# Side-chain swaps in a minibinder against a Methylophaga Hpt domain-containing protein

The target is an Hpt domain-containing protein from Methylophaga sp.

Target sequence: MEKIMDNKMLFDKAQLLGRVDNDTVLVEQLMSLYIKQLSQMIESLKEALVLEDKRQVLSLAHKIKGSSVTICCQLISQKAAEIENHLINDNFNVAFIKDFISQIEHDARQFSSLLKDN

Starting binder sequence: MPSDEFDEFFVERFEEILPAIMAEMAGSSPEARARTRRRLYRLFYDFALEQFGSADFLLPFRQ

The predicted pose of the binder on its target:
Amino acid sequence: MEKIMDNKMLFDKAQLLGRVDNDTVLVEQLMSLYIKQLSQMIESLKEALVLEDKRQVLSLAHKIKGSSVTICCQLISQKAAEIENHLINDNFNVAFIKDFISQIEHDARQFSSLLKDN
Amino acid sequence: MPSDEFDEFFVERFEEILPAIMAEMAGSSPEARARTRRRLYRLFYDFALEQFGSADFLLPFRQ
């Protein structure tokens, strides 16, 4: 049995609801848009890493971080920030970056399950 | 105050999200769309204020 994430770090829905006057319809729209855009950004991030395009990897990590903050997905934001900080510090360890991309993909799958449960 | 990257991020994000949400509301009343726009603006304004101590760069998008 898969354990339900009791982790506000993955997605703090209560915080997001509070910021939009408990507009549940808007929250569902924001969640759907976020996971669609996140999936596209993850695909682009993987492609940029294969091409060793440091600027694009940094840009996409930054976008994932920002998109995740605005929807109250602290966990994904923190993992994207690890990729961003790695590059800002003039590092480009592919294994490090791949590991954090895989973690973000896992979290994205967990986030998608939240849409199905609500 | 946060770097230019943070300010650019919030404006860029708002400009990406707003049209996408309004398109999903094409069948909604003008009043519902206006209300949703105000809630979305407030979401970004509140985050900018909390993160940067100012949301002045978002004022042009107020409505």

All structures and binding changes described here are model predictions, not experimental observations.

## 1. E5S/F9Q/E24H

The E5S/F9Q/E24H variant is predicted to perform worse than the starting design, which is kept. Binder position 5 makes no lasting contact either way, and Gln9, like Phe9, only grazes target His62. His24 rests more fully against target Gln29 than Glu24 did, but binder Leu40 loses target Leu30. No single swap can be blamed.

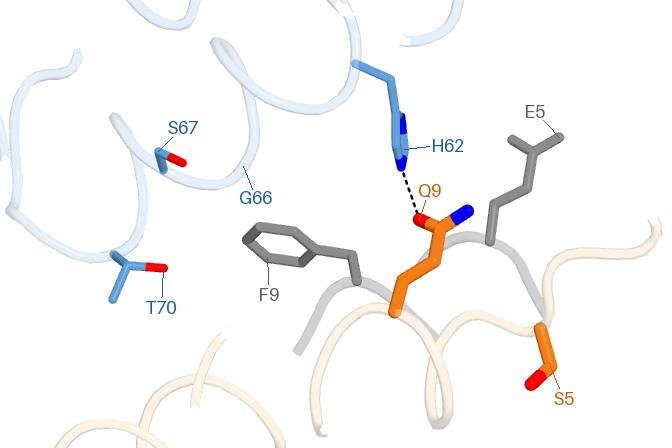
F9Q and E5S near target His62, Gly66, Ser67 and Thr70, with old side chains gray, new ones orange and target residues blue. The close-ups each come from a single predicted structure, whose polar contacts are dashed; the discussion ignores those that don't recur across predictions.

## 2. I17T

The I17T variant is expected to associate less readily than the starting design and is set aside. Both residues, in the binder's first helix, meet target Leu33. Threonine is smaller and more polar, so it may cover that leucine less well in this design.

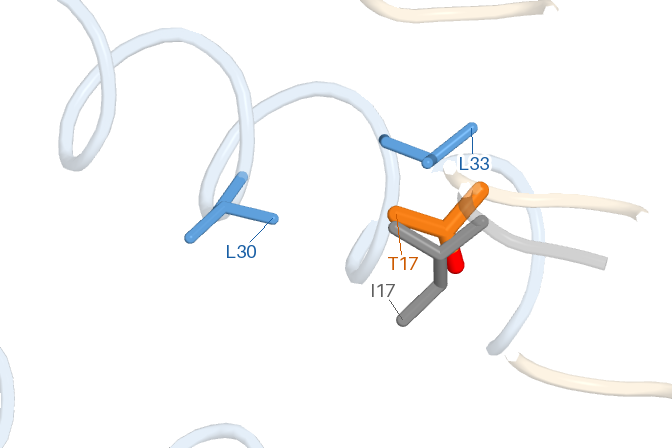
I17T beside target Leu30 and Leu33.

## 3. R39K

With R39K, the modelled complex appears about as stable as the starting one, which remains the best design so far. In the binder's second helix, Arg39 forms salt bridges with target Asp21 and Asp23. Lysine keeps the Asp23 bridge and the contact with target Val20, and adds target Leu26, perhaps offsetting the loss of Asp21.

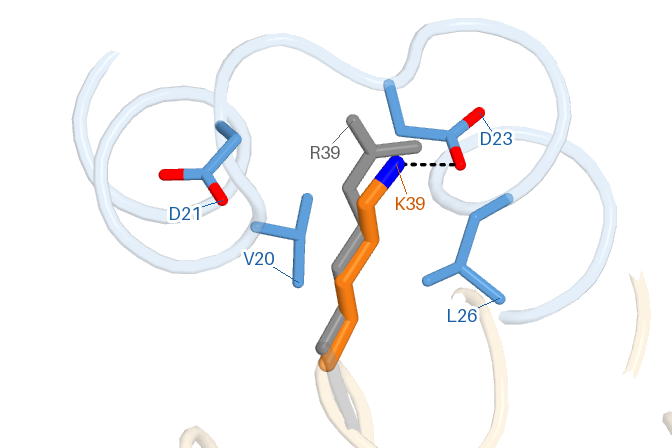
R39K with target Val20, Asp21, Asp23 and Leu26.

## 4. M25Q

For M25Q, predicted binding is stronger than that of the starting design, and the swap is carried forward. Met25, in the binder's first helix, only brushes target Gln29, whereas glutamine hydrogen-bonds to it. Pairing one amide with another plausibly explains the gain.

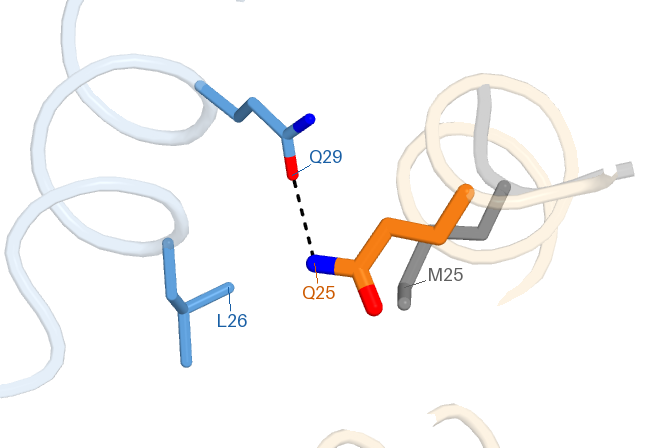
M25Q near target Leu26 and Gln29.

## 5. I17T/E24M/R39K

The I17T/E24M/R39K variant is predicted to outperform the best design so far, and all three swaps are kept. Thr17 still meets target Leu33, Lys39 repeats its trade of target Asp21 for Leu26, and Met24 replaces a charged side chain against target Gln29. Elsewhere, binder Glu12 gains a salt bridge to target Lys63, while binder Phe6 leaves target His62.

Since I17T alone was unfavorable and R39K neutral, E24M is a tempting explanation. However, it is not tested alone, and the earlier rounds lacked Gln25, so the credit belongs to the combination.

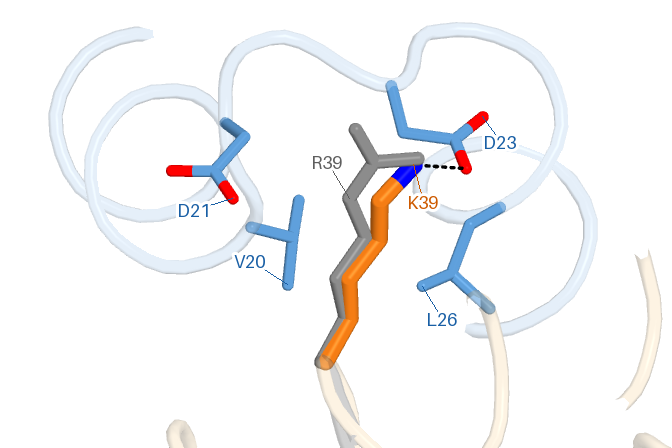
R39K among target Val20, Asp21, Asp23 and Leu26.

## 6. D7A/K39H/Q51Y

The D7A/K39H/Q51Y variant is expected to associate less readily than the best design so far and is dropped. Ala7 cannot make the hydrogen bond from binder Asp7 to target His62. His39 hydrogen-bonds to target Asp23 and the Val20 backbone, but gives up lysine's salt bridge and Leu26 contact. Tyr51 settles against target Val69, while binder Glu12 loses its salt bridge. The losses seem to outweigh the new contacts, although their shares are unknown.

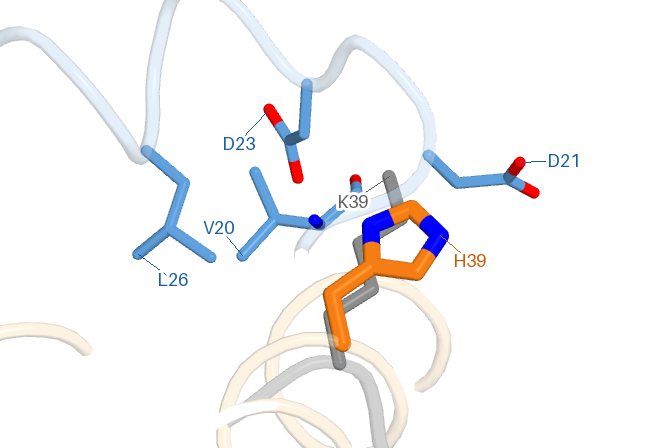
K39H with target Val20, Asp21, Asp23 and Leu26.

## 7. I21N

Carrying I21N, the modelled complex appears far less stable than that of the best design so far, so Ile21 stays. This first-helix residue lies among target Leu26, Gln29, Leu30 and Leu33. The variant cannot be placed reliably on the target, leaving its contacts unknown. A polar amide is probably costly in such a leucine-rich patch.

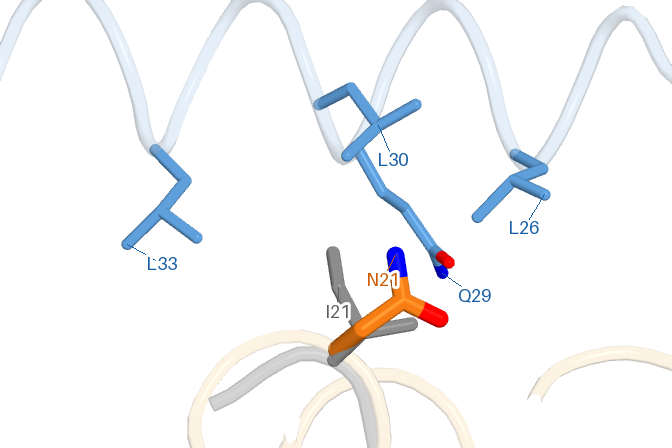
I21N overlaid on the earlier design's pose, with target Leu26, Gln29, Leu30 and Leu33.

## 8. F9L

For F9L, predicted binding is on par with the best design so far, and the swap is not adopted. Leucine keeps phenylalanine's contact with target His62 and also reaches target Lys63. An aromatic ring seems unnecessary at this first-helix position.

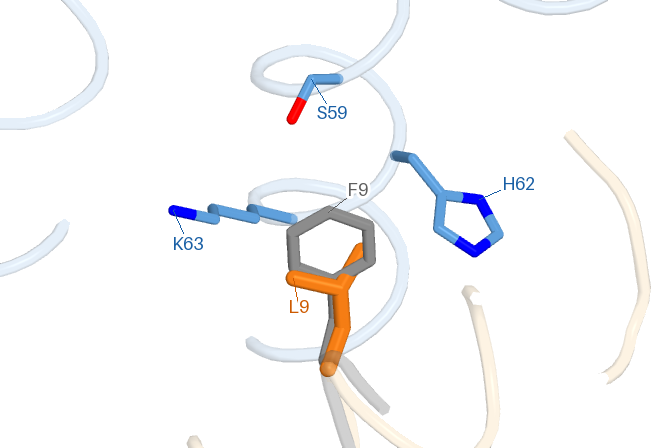
F9L near target Ser59, His62 and Lys63.

## 9. F47Y

The F47Y variant is predicted to perform about as well as the best design so far, which is retained. In the binder's second helix, Phe47 touches target Val69 and Thr70, while tyrosine keeps only Val69. Binder Leu43 shifts from target Val20 to Thr70. The added hydroxyl finds no hydrogen-bond partner on the target and brings no evident benefit.

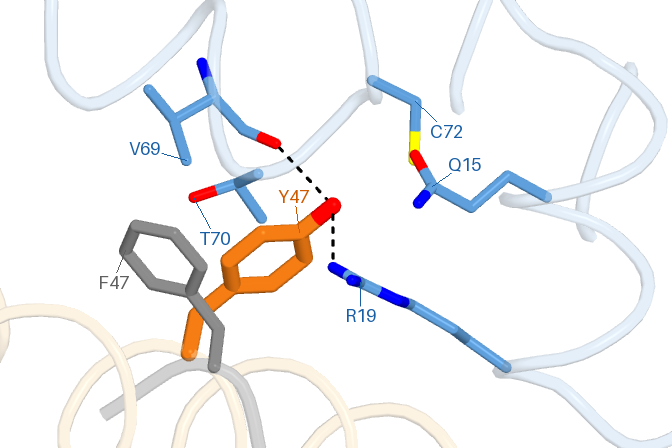
F47Y with target Gln15, Arg19, Val69, Thr70 and Cys72.

## 10. R13P/Q25N/E50Q

The R13P/Q25N/E50Q variant is expected to associate less readily than the best design so far and is discarded. Pro13 loses arginine's hydrogen bonds to target Gln37 and Ser67, and may also distort the binder's first helix. Asn25 still hydrogen-bonds to target Gln29 but lies less closely against it. Neutral Gln50 forfeits the salt bridge to target Arg19. Any of these could contribute.

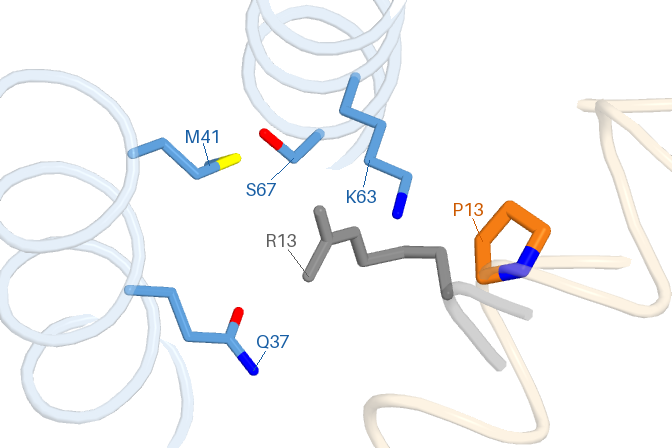
R13P near target Gln37, Met41, Lys63 and Ser67.

## 11. R42M

With R42M, the modelled complex appears about as stable as that of the best design so far, and Arg42 is kept. Methionine removes a salt bridge from the binder's second helix to target Asp21 and makes no lasting contact itself. That bridge apparently contributes little, as is common for charge pairs exposed to water.

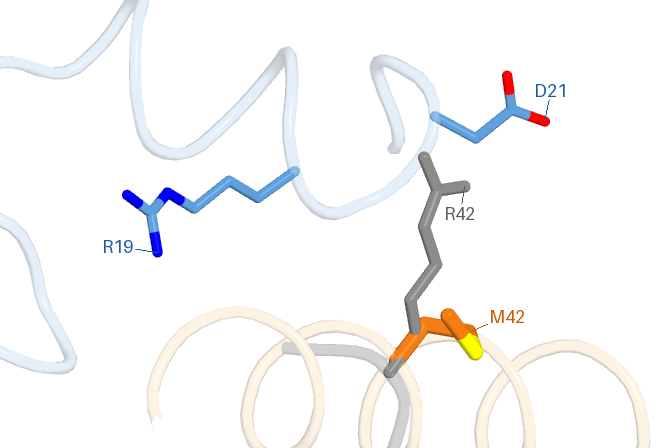
R42M near target Arg19 and Asp21.

## 12. F47L

For F47L, predicted binding is stronger than that of the best design so far, and the swap is carried forward. Leucine releases target Val69 but keeps Thr70. Binder Arg13 trades its hydrogen bonds with target Gln37 and Ser67 for one with Thr70 and a contact with Gly66, while binder Glu12 loses target Lys63. The smaller side chain may let the binder settle differently around Thr70, which the similarly bulky phenylalanine and tyrosine would not allow.

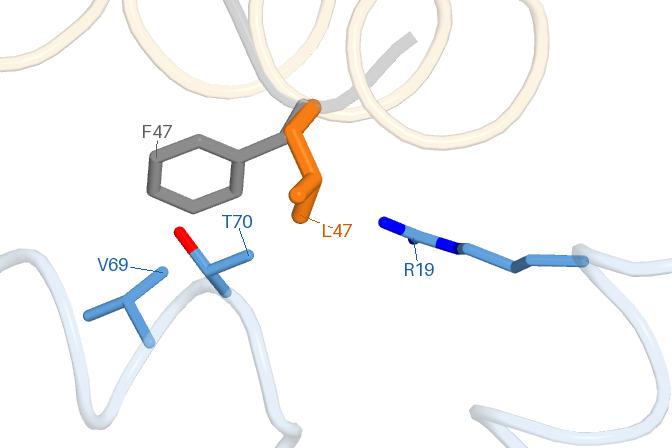
F47L beside target Arg19, Val69 and Thr70.

## 13. F44L

The F44L variant is predicted to perform far worse than the best design so far, so Phe44 remains. Its ring rests against target Thr70, which leucine scarcely reaches. Binder Arg13 and Asp7 also lose their hydrogen bonds to target Thr70 and His62, respectively. Unlike position 47, one helical turn away, this site seems to need the ring's bulk, perhaps also to brace the binder's helices.

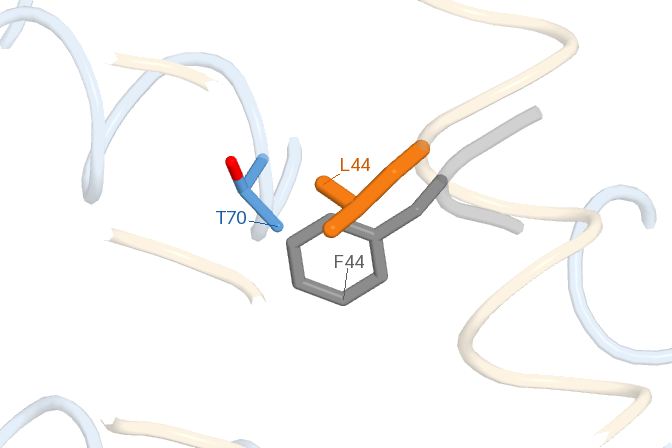
F44L beside target Thr70.

## 14. F9L/Q25L/L40Y

The F9L/Q25L/L40Y variant is expected to associate far less readily than the best design so far and is dropped. Leu9 keeps target His62 but not Lys63, and Leu25 cannot hydrogen-bond to target Gln29. Tyr40 keeps target Leu30 but loses Leu26, as does binder Lys39. Binder Asp7 and Arg13 lose their hydrogen bonds too. F9L was neutral earlier, so suspicion falls on the other swaps, though neither is isolated.

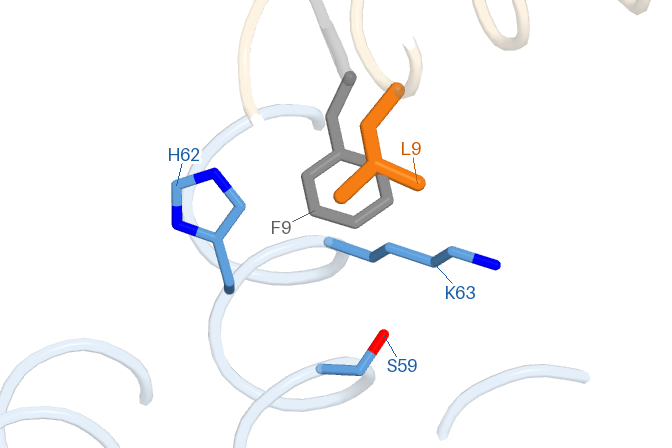
F9L with target Ser59, His62 and Lys63.

## 15. F6E

Carrying F6E, the modelled complex appears about as stable as that of the best design so far, which stands. Phe6, in a binder loop, has no lasting contact here, and glutamate brings a like charge near target Glu84. Binder Asp7 loses its hydrogen bond to target His62, while binder Arg13 gains one to the target Gly66 backbone. These effects may be small or may cancel.

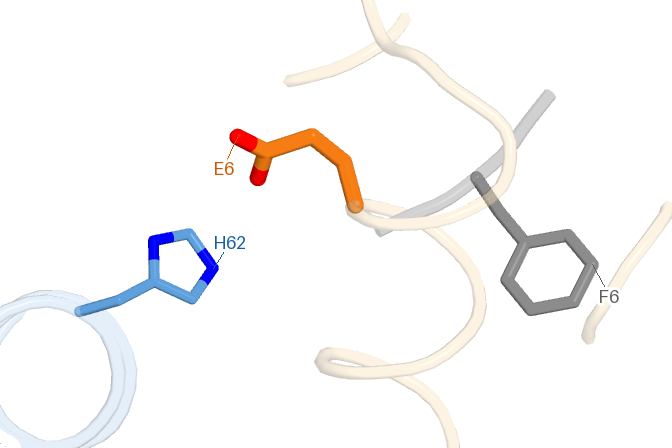
F6E near target His62, with the old binder overlaid on the new pose.

## 16. I21L/R42E/L43Y

For I21L/R42E/L43Y, predicted binding is far weaker than that of the best design so far, and the swaps are discarded. Leu21 loses isoleucine's contact with target Leu30, and position 42 has no lasting contact before or after. Tyr43 keeps target Leu16, Arg19 and Val20 and adds a hydrogen bond to the Thr70 backbone. However, binder Lys39 loosens against target Asp23, and binder Leu40 leaves target Leu26. Altered side-chain shapes may unsettle the hydrophobic core of the interface, but the swaps cannot be judged separately.

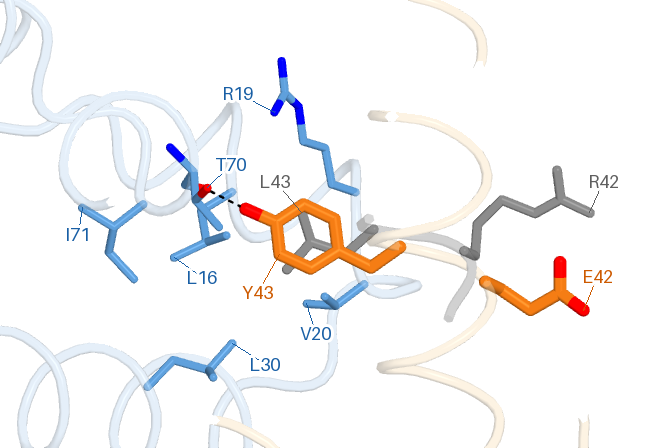
L43Y and R42E with target Leu16, Arg19, Val20, Leu30, Thr70 and Ile71.

## 17. D7Y

The D7Y variant is predicted to perform worse than the best design so far and is not kept. Tyrosine abandons the loop's contact and hydrogen bond with target His62, and binder Arg13 turns from target Gly66 and Thr70 back to Gln37. Since F6E lost the His62 hydrogen bond without penalty, that bond alone does not explain the decline, and the shift of Arg13 may contribute.

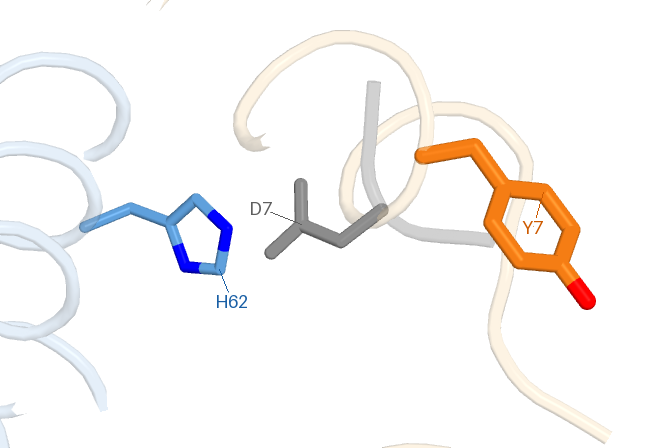
D7Y near target His62.

## What the target favors

The best design overall comes from round 12 and carries I17T/E24M/M25Q/R39K/F47L. It is predicted to bind far better than the starting design, with a confidently modelled interface.

Final binder sequence: MPSDEFDEFFVERFEETLPAIMAMQAGSSPEARARTRRKLYRLFYDLALEQFGSADFLLPFRQ

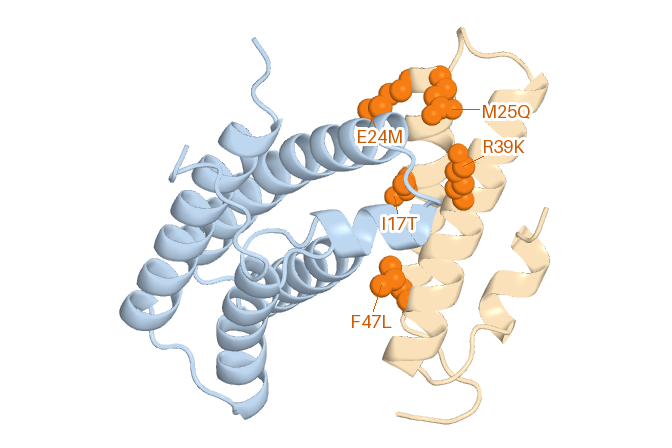
The final complex, with the target pale blue, the binder pale orange and side chains that differ from the start as orange spheres.

The predictions favor a closely fitted hydrophobic center. Binder Ile21 and Leu40 cover target Leu26 and Leu30, binder Thr17, Ala20 and Met24 meet target Leu33, and binder Leu43 lies against target Leu16, Arg19 and Val20. At target Thr70, the preferred pairing is a large ring at binder position 44 and the smaller leucine at 47.

Around this center, the models favor binder Gln25 for hydrogen bonding to target Gln29. They also retain a positive side chain at binder position 39 for target Asp23, Glu50 for target Arg19, Arg13 near target Thr70 and Asp7 beside target His62. Binder positions 6, 9 and 42 tolerate the single swaps tried.

The clearest changes to avoid are a polar residue at binder position 21, a smaller one at 44 and tyrosine at 7. Threonine at 17 is unfavorable alone in the starting design and is supported only in combination. Proline at 13 and tyrosine at 40 or 43 also warrant caution, although they appear only alongside other swaps.